Designing a minibinder for gluconate 2-dehydrogenase subunit 3

Target, from Pseudomonadota: MNGINAYKDPKLPPPIEVADGPEWVEALTILDRDVAHTLLAAARTLYPHDGLPERVYRRVILHFDRMASHSPAAAQSFAEFVDRADATMPLPFRELSESYRVAVLKEMETSAAFRLVQRSTVRFLYDDVEVWQAFGYEGASVHLGGYVARGFNDLDWLPEPPAGV

Starting binder: MSEEELEKKFKKEFEEFEKEFEKGLKRAEEISPEAGEVFKGFIGLVKARIIKEFKVRKRLIKEAYEEYLKDEGIDLEEFLKD

Structure prediction before any mutation:
Amino acid sequence: MNGINAYKDPKLPPPIEVADGPEWVEALTILDRDVAHTLLAAARTLYPHDGLPERVYRRVILHFDRMASHSPAAAQSFAEFVDRADATMPLPFRELSESYRVAVLKEMETSAAFRLVQRSTVRFLYDDVEVWQAFGYEGASVHLGGYVARGFNDLDWLPEPPAGV
Amino acid sequence: MSEEELEKKFKKEFEEFEKEFEKGLKRAEEISPEAGEVFKGFIGLVKARIIKEFKVRKRLIKEAYEEYLKDEGIDLEEFLKD
């Protein structure tokens, strides 16, 4: 494959689909649901963005689930992260205020489990075209399978046809 | 839109990305200096990918515009001679 083909083939696989309601956890294959919910809260605390829908953070957790399905070491690290996050203060991580959640993450920041979760969250959250769109990048829709050819709205700067056409 | 206008639009969009990326960086640095450095490293890769996707967008919009003119029967060169 040459570099021209990489630039000429705009079709990308669709993002992982995420259910809008609580049933999103039914897509998990390996992560325990309580582990997934705590990781979701941690991802929101790690990188808070008021304008992002919950769906993009849930997609990060579905990426974690895929990692865990291919790597027992990753699965164990996610479980260890949650065990430690829930044990650091007298309440479970999800019951803590945002400031106490940050304090827990500060306490954990040197652990291998934290490092995996942190770097994986940055990778999957910010490398998500829906996140780019929410941040204002309209061009991301170009990669969703030919919408440019059908989206004459992007061509509203075209000259008007001659009169009578 | 001209390629220059499209590049100006992308530049504005990218500036908005950087404002949001700074919010993530600020939280990472709050957690630790090492977490901040991890964030910077991975965000650099994301920025590179966004720039690559913009280059693809430019090409596809140009191709779609040329296709649209052909479908409408517009010879842009002849139309603009006047």
């Amino acid at each position: 494959m040459n570099g021209i083909n990489a630039y000429k083939d705009p079709k990308l696989p669709p993002p992982i689909e995420v259910a809008d309601g609580p049933e999103w956890v039914e897509a998990l294959t390996i992560l325990d649901r309580d582990v997934a919910h705590t990781l979701l809260a941690a991802a929101r605390t790690l990188y808070p963005h008021d304008g992002l829908p919950e769906r993009v953070y849930r997609r990060v957790i579905l990426h974690f689930d895929r990692m865990a399905s291919h790597s027992p070491a990753a699965a164990q690290s996610f479980a260890e992260f949650v065990d430690r996050a829930d044990a650091t203060m007298p309440l479970p991580f999800r019951e803590l205020s945002e400031s106490y959640r940050v304090a827990v993450l500060k306490e954990m920041e040197t652990s291998a489990a934290f490092r995996l979760v942190q770097r994986s969250t940055v990778r999957f959250l910010y490398d998500d075209v829906e996140v780019w769109q929410a941040f204002g990048y309209e061009g991301a829709s170009v990669h969703l399978g030919g919408y440019v050819a059908r989206g004459f709205n992007d061509l509203d700067w075209l000259p008007e046809p001659p009169a009578g056409v | 839109m001209s390629e220059e206008e499209l590049e100006k639009k992308f530049k504005k969009e990218f500036e908005e990305f950087e404002k949001e990326f700074e919010k993530g960086l600020k939280r990472a640095e709050e957690i630790s200096p090492e977490a901040g450095e991890v964030f910077k490293g991975f965000i650099g890769l994301v920025k590179a990918r966004i720039i690559k996707e913009f280059k693809v967008r430019k090409r596809l919009i140009k191709e779609a515009y040329e296709e649209y003119l052909k479908d409408e029967g517009i010879d842009l060169e002849e139309f603009l001679k006047d």

All structures and binding outcomes here are computed, not measured.

1. What do Phe17→Leu and Ala28→Asn in the binder's first helix, with Asp71→Glu in its second, do to the starting design?

Prediction: Binding is improved, and this variant becomes the reference for the next step. Leu17 keeps phenylalanine's contacts with target Trp132, Phe135 and Tyr137. Asn28 hydrogen-bonds to target Gln118 and the Leu46 backbone, where alanine made little contact. Position 71 stays off the interface. The new bonds may help, but no substitution is tested alone.

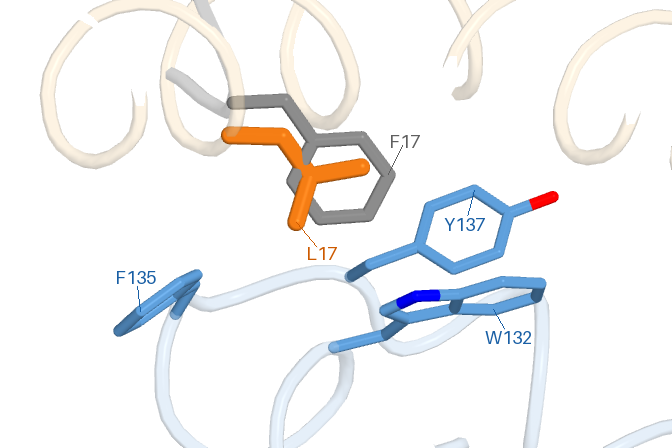
Phe17→Leu beside target Trp132, Phe135 and Tyr137, with the old side chain gray, the new orange and target residues blue. Here and below, any dashes link polar atoms that lie close in one sampled model; the text counts only contacts that most of the models share.

2. How do Leu17→Glu and Glu20→Asp, both in helix 1, compare?

Prediction: Binding is greatly reduced, and the reference stays. No reliable pose emerges. A charge probably suits the aromatic patch around Leu17 poorly, and aspartate may be too short to keep Glu20's hydrogen bond to target His49.

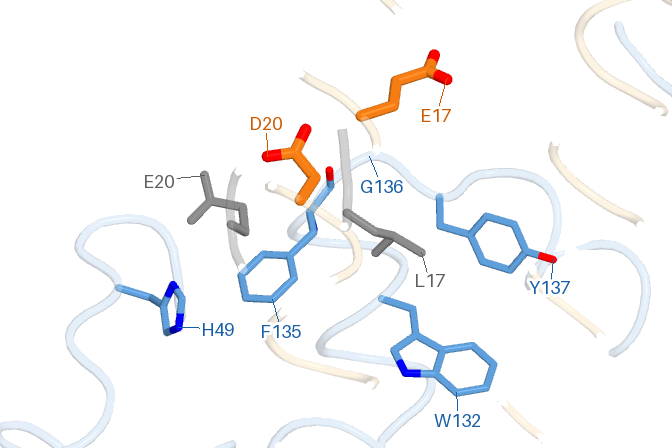
Leu17→Glu and Glu20→Asp, laid onto the earlier pose near target His49, Trp132, Phe135 and Tyr137.

3. What follows from Arg49→Ala and Glu53→Asp in helix 2?

Prediction: The pair is harmless, though not adopted. Ala49 gives up the salt bridge to target Asp127. Asp53 keeps the hydrogen bond to target Tyr137 and trades contact with His143 for Trp132, perhaps compensating.

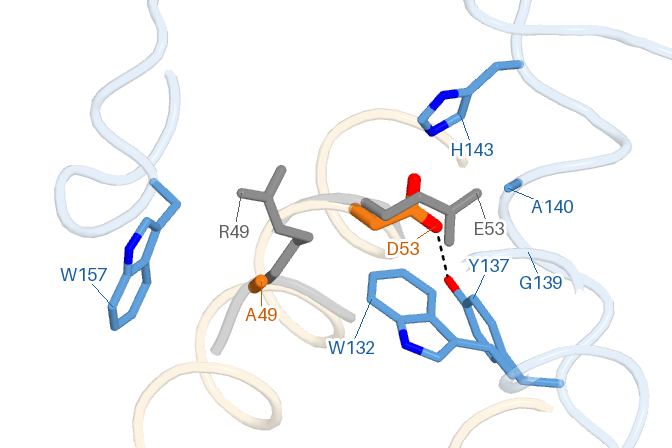
Glu53→Asp and Arg49→Ala near target Trp132, Tyr137 and His143, with the old binder laid onto the new pose.

4. What about Phe42→Met and Arg49→Leu in the same helix?

Prediction: Binding is essentially unchanged, so the reference stands. Met42 lies against target Arg119 and Val122 as phenylalanine did, while Leu49 makes no lasting contact. The salt bridge to Asp127 seems dispensable in this background.

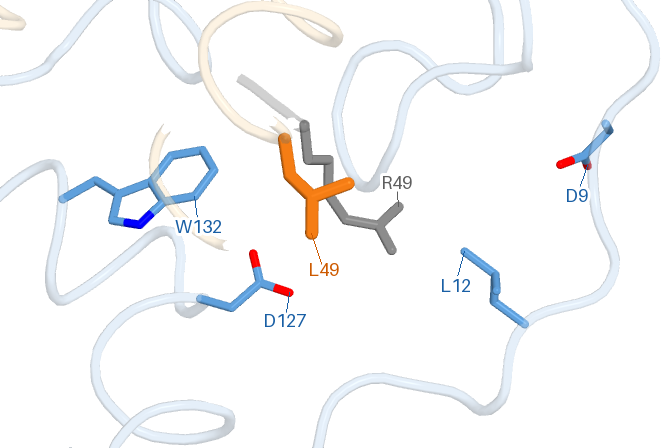
Arg49→Leu near target Asp127 and Trp132.

5. How does the binder fare with Arg49→Lys and Tyr65→Lys in helix 2?

Prediction: Together they are helpful, giving a new reference. Lys49 preserves the salt bridge to target Asp127 and touches Trp157 instead of Trp132. Lys65 lacks tyrosine's contact with target Leu158, while binder Phe42 gains one with Arg123. These contacts do not clearly explain the gain.

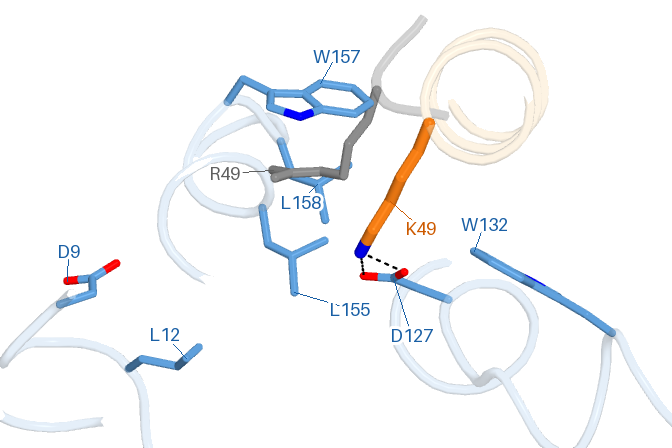
Arg49→Lys among target Asp127, Trp132 and Trp157.

6. What happens with Val38→Gln, Ile43→Met and Lys49→Met, all in helix 2?

Prediction: Binding is reduced, and the set is dropped. Gln38 swaps valine's packing against target Gln118 and Arg119 for a hydrogen bond to Arg115. Met43 still meets target Tyr126, but uncharged Met49 leaves Asp127 for Phe152. The binder shifts and Leu17 loses target Phe135, so the cost may be spread out.

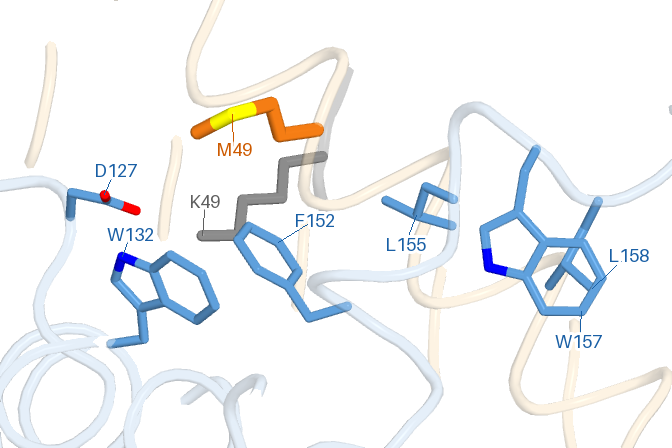
Lys49→Met near target Asp127, Phe152 and Trp157.

7. What is the effect of Glu16→Lys in helix 1 and Ala35→Lys in helix 2?

Prediction: They are harmless but are not kept. Position 16 only grazes the target either way. Lys35 retains the backbone hydrogen bond to target Gln118 and adds a salt bridge to Glu109 and contact with Phe114. Immobilizing a flexible, well-solvated lysine may cancel the benefit.

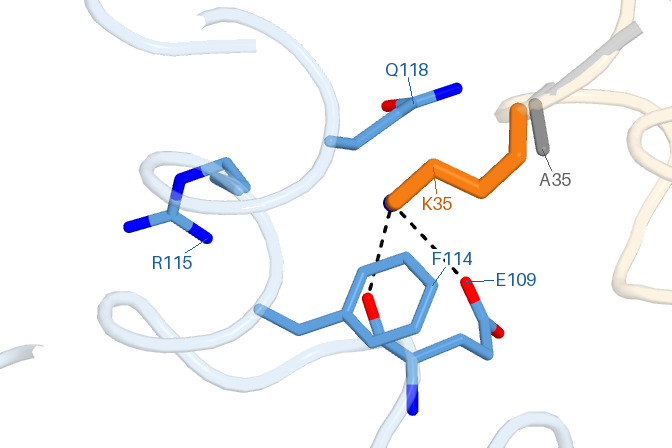
Ala35→Lys beside target Glu109, Phe114 and Gln118.

8. How do Glu13→Phe and Ile31→Phe in helix 1 turn out?

Prediction: This pair is harmful, and the reference holds. Phe13 cannot keep glutamate's hydrogen bond to the target's Glu138 backbone. Phe31 still touches target Leu105 and reaches Leu46, Val102, Lys106 and Phe114, but binder Leu17 loses Trp132 and Tyr137. The rings may push the helix out of place.

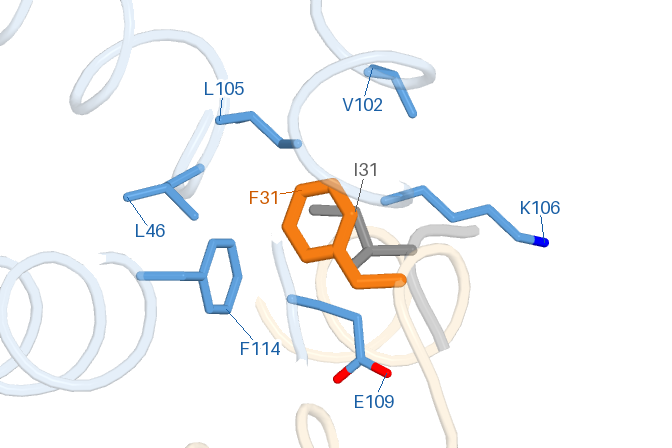
Ile31→Phe among target Leu46, Val102, Leu105 and Phe114.

9. What comes of Asn28→Tyr in helix 1, with Ile50→Tyr and Val56→Ile in helix 2?

Prediction: Binding is sharply reduced, and none is retained. Tyr28 rests against target Tyr47, Gln118 and Val122 without asparagine's hydrogen bonds. Tyr50 keeps isoleucine's partners, Trp132 and Tyr137, while Ile56 loses Tyr147. Binder Phe10 and Leu17 both leave target Tyr137, suggesting that added bulk displaces them.

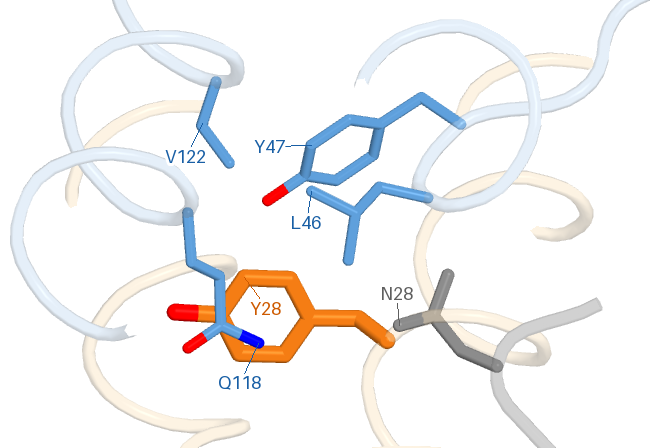
Asn28→Tyr near target Leu46, Tyr47, Gln118 and Val122.

10. What results from Phe10→Lys and Arg27→Lys in helix 1, plus Leu45→Phe in helix 2?

Prediction: The set is very harmful and is discarded. Arg27 hydrogen-bonds to the target's Thr45 backbone, pairs with Glu98 and lies against Leu46, Pro48 and Val102. Lys27 keeps only Pro48, so charge alone seems a poor replacement for arginine's broad tip. Lys10 also abandons target Tyr137, and position 45 moves from Pro159 to Val165.

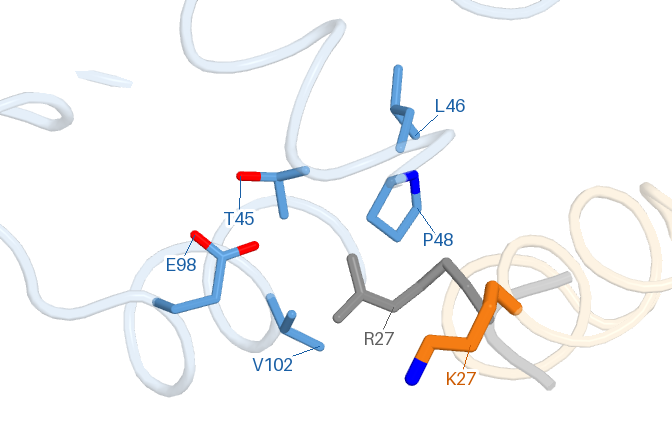
Arg27→Lys near target Thr45, Pro48 and Glu98.

11. What do Leu17→Ile and Ile31→Trp in helix 1 do alongside Val46→Ser in helix 2?

Prediction: Binding is much reduced, leaving the reference in place. Ile17 loses target Trp132, and Ser46 replaces packing against Tyr126 with hydrogen bonds to its backbone and Asp127. Trp31 reaches target Leu46, Lys106 and Phe114, but binder Arg27 loses its salt bridge. As in step 8, a ring at 31 may disturb the fit.

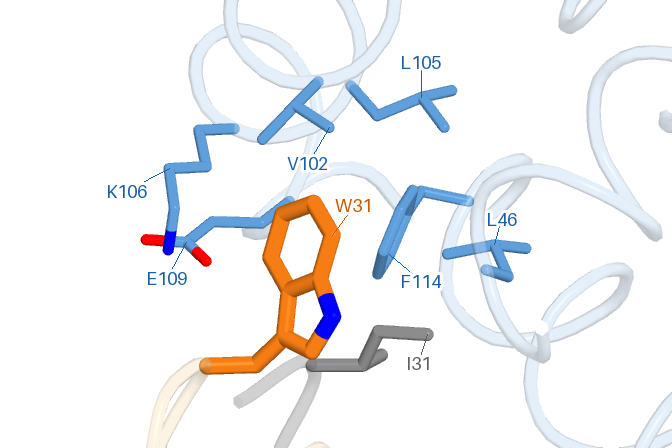
Ile31→Trp among target Leu46, Leu105, Lys106 and Phe114.

12. How do Phe10→Trp and Glu30→Gln in helix 1 fare with Lys49→Ile in helix 2?

Prediction: They are harmful together and are set aside. Trp10 adds a hydrogen bond to its existing partner, target Tyr137, and Gln30 stays against Val102. Ile49 loses Asp127, while binder Lys9 and Arg57 lose bonds to target Glu138 and Tyr137. Given steps 3 and 4, position 49 may not be the whole cause.

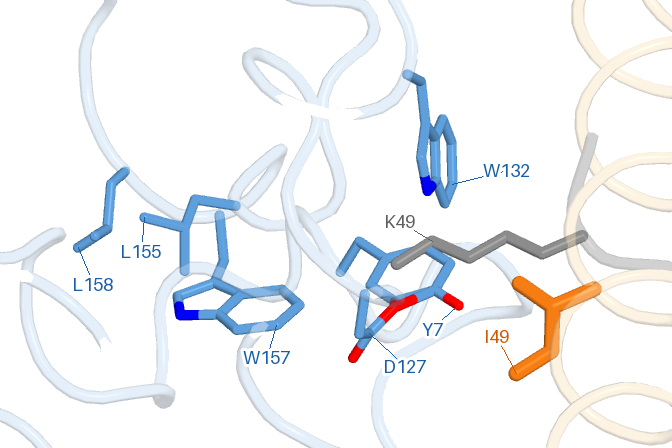
Lys49→Ile near target Asp127, Trp132 and Trp157.

13. What about Glu20→Arg in helix 1 with Lys49→Leu in helix 2?

Prediction: Binding is strongly reduced, so neither is kept. Arg20 still touches target Phe135 but loses the hydrogen bond to His49, and Leu49 leaves Asp127 for Leu144 as the binder shifts. Since step 4 tolerates Leu49, the charge reversal at 20 is the likelier cause.

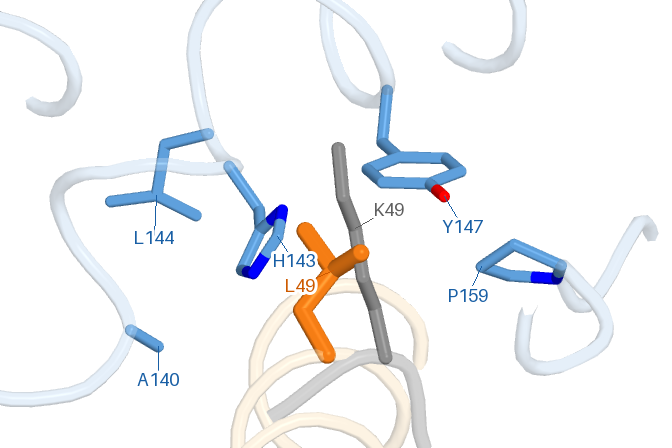
Lys49→Leu near target His143 and Leu144, with the old binder laid onto the new pose.

14. What happens with Glu20→Ile in helix 1 and Ile50→Val and Glu53→Asn in helix 2?

Prediction: The combination is harmful, and the reference remains. Ile20 touches target His49 but cannot hydrogen-bond to it. Val50 keeps target Trp132 and Tyr137, and Asn53 nestles against both while preserving the bond to Tyr137. That points tentatively to position 20.

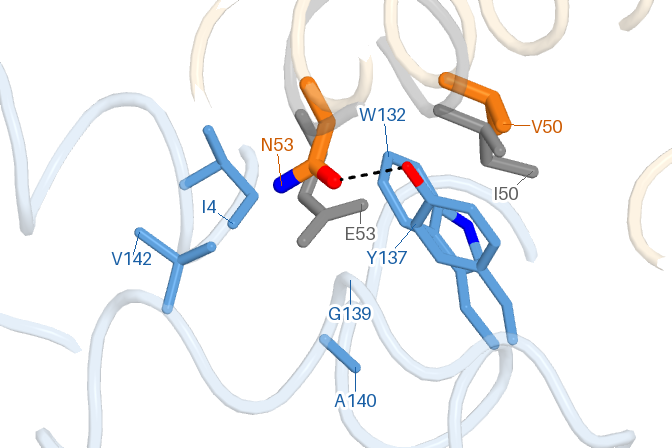
Glu53→Asn and Ile50→Val near target Trp132 and Tyr137, with the old binder laid onto the new pose.

15. What is the result of Asn28→Ala in helix 1, with Glu53→Asn and Arg57→Asn in helix 2?

Prediction: Binding is improved, and this becomes the reference. Ala28 surrenders asparagine's hydrogen bonds, so they appear nonessential. Asn53 keeps its bond to target Tyr137 and adds the Ala140 backbone. Asn57 keeps arginine's bonds to Tyr137 and the Gly139 backbone and adds the Tyr147 backbone. Short amides may let this target loop settle closer, though the substitutions share the credit.

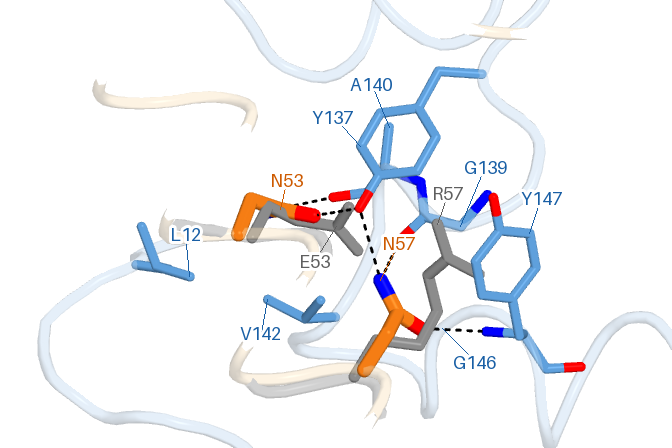
Arg57→Asn and Glu53→Asn near target Tyr137, Gly139, Ala140 and Tyr147, with the old binder laid onto the new pose.

16. How do Glu20→Leu and Glu30→Asp in helix 1 compare when joined by Asn57→Lys in helix 2?

Prediction: Binding is greatly reduced, and the variant is rejected. Leu20 touches target His49 without glutamate's hydrogen bond, and Asp30 trades Val102 for a salt bridge to Lys106. Lys57 loses asparagine's hydrogen bonds and only brushes target Gly139. The missing bonds at 20 and 57 plausibly outweigh the new charge pair.

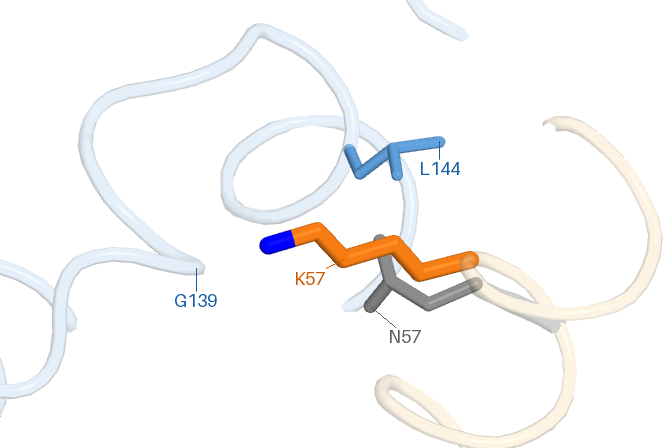
Asn57→Lys near target Gly139 and Leu144, with the old binder laid onto the new pose.

The best design comes from step 15, with predicted binding much improved over the start: MSEEELEKKFKKEFEELEKEFEKGLKRAEEISPEAGEVFKGFIGLVKAKIIKNFKVNKRLIKEAKEEYLKEEGIDLEEFLKD

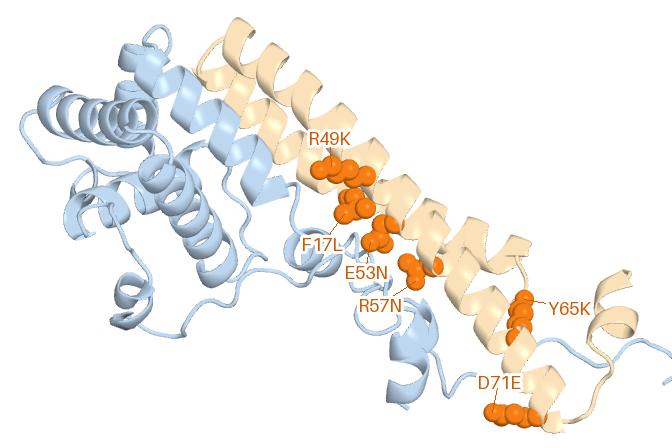
The final complex, with the target pale blue, the binder pale orange and side chains that differ from the start as orange spheres.

The predictions favor nonpolar side chains against the target's aromatic patch of Tyr126, Trp132, Phe135 and Tyr137, supplied by binder Phe10, Leu17, Phe21, Phe39, Ile43, Val46 and Ile50. Around it, they favor well-placed polar groups: binder Glu13 for the target's Glu138 backbone, Glu20 for His49, Arg27 for Thr45 and Glu98, and Asn53 and Asn57 for the loop beginning at Tyr137. Lys49 suits target Asp127, although that salt bridge is sometimes dispensable.

The predictions disfavor variants with a charge at binder position 17, large rings at 13, 28, 31 or 50, or any tested replacement of Glu20. Because these substitutions come in groups, each individual preference remains an inference.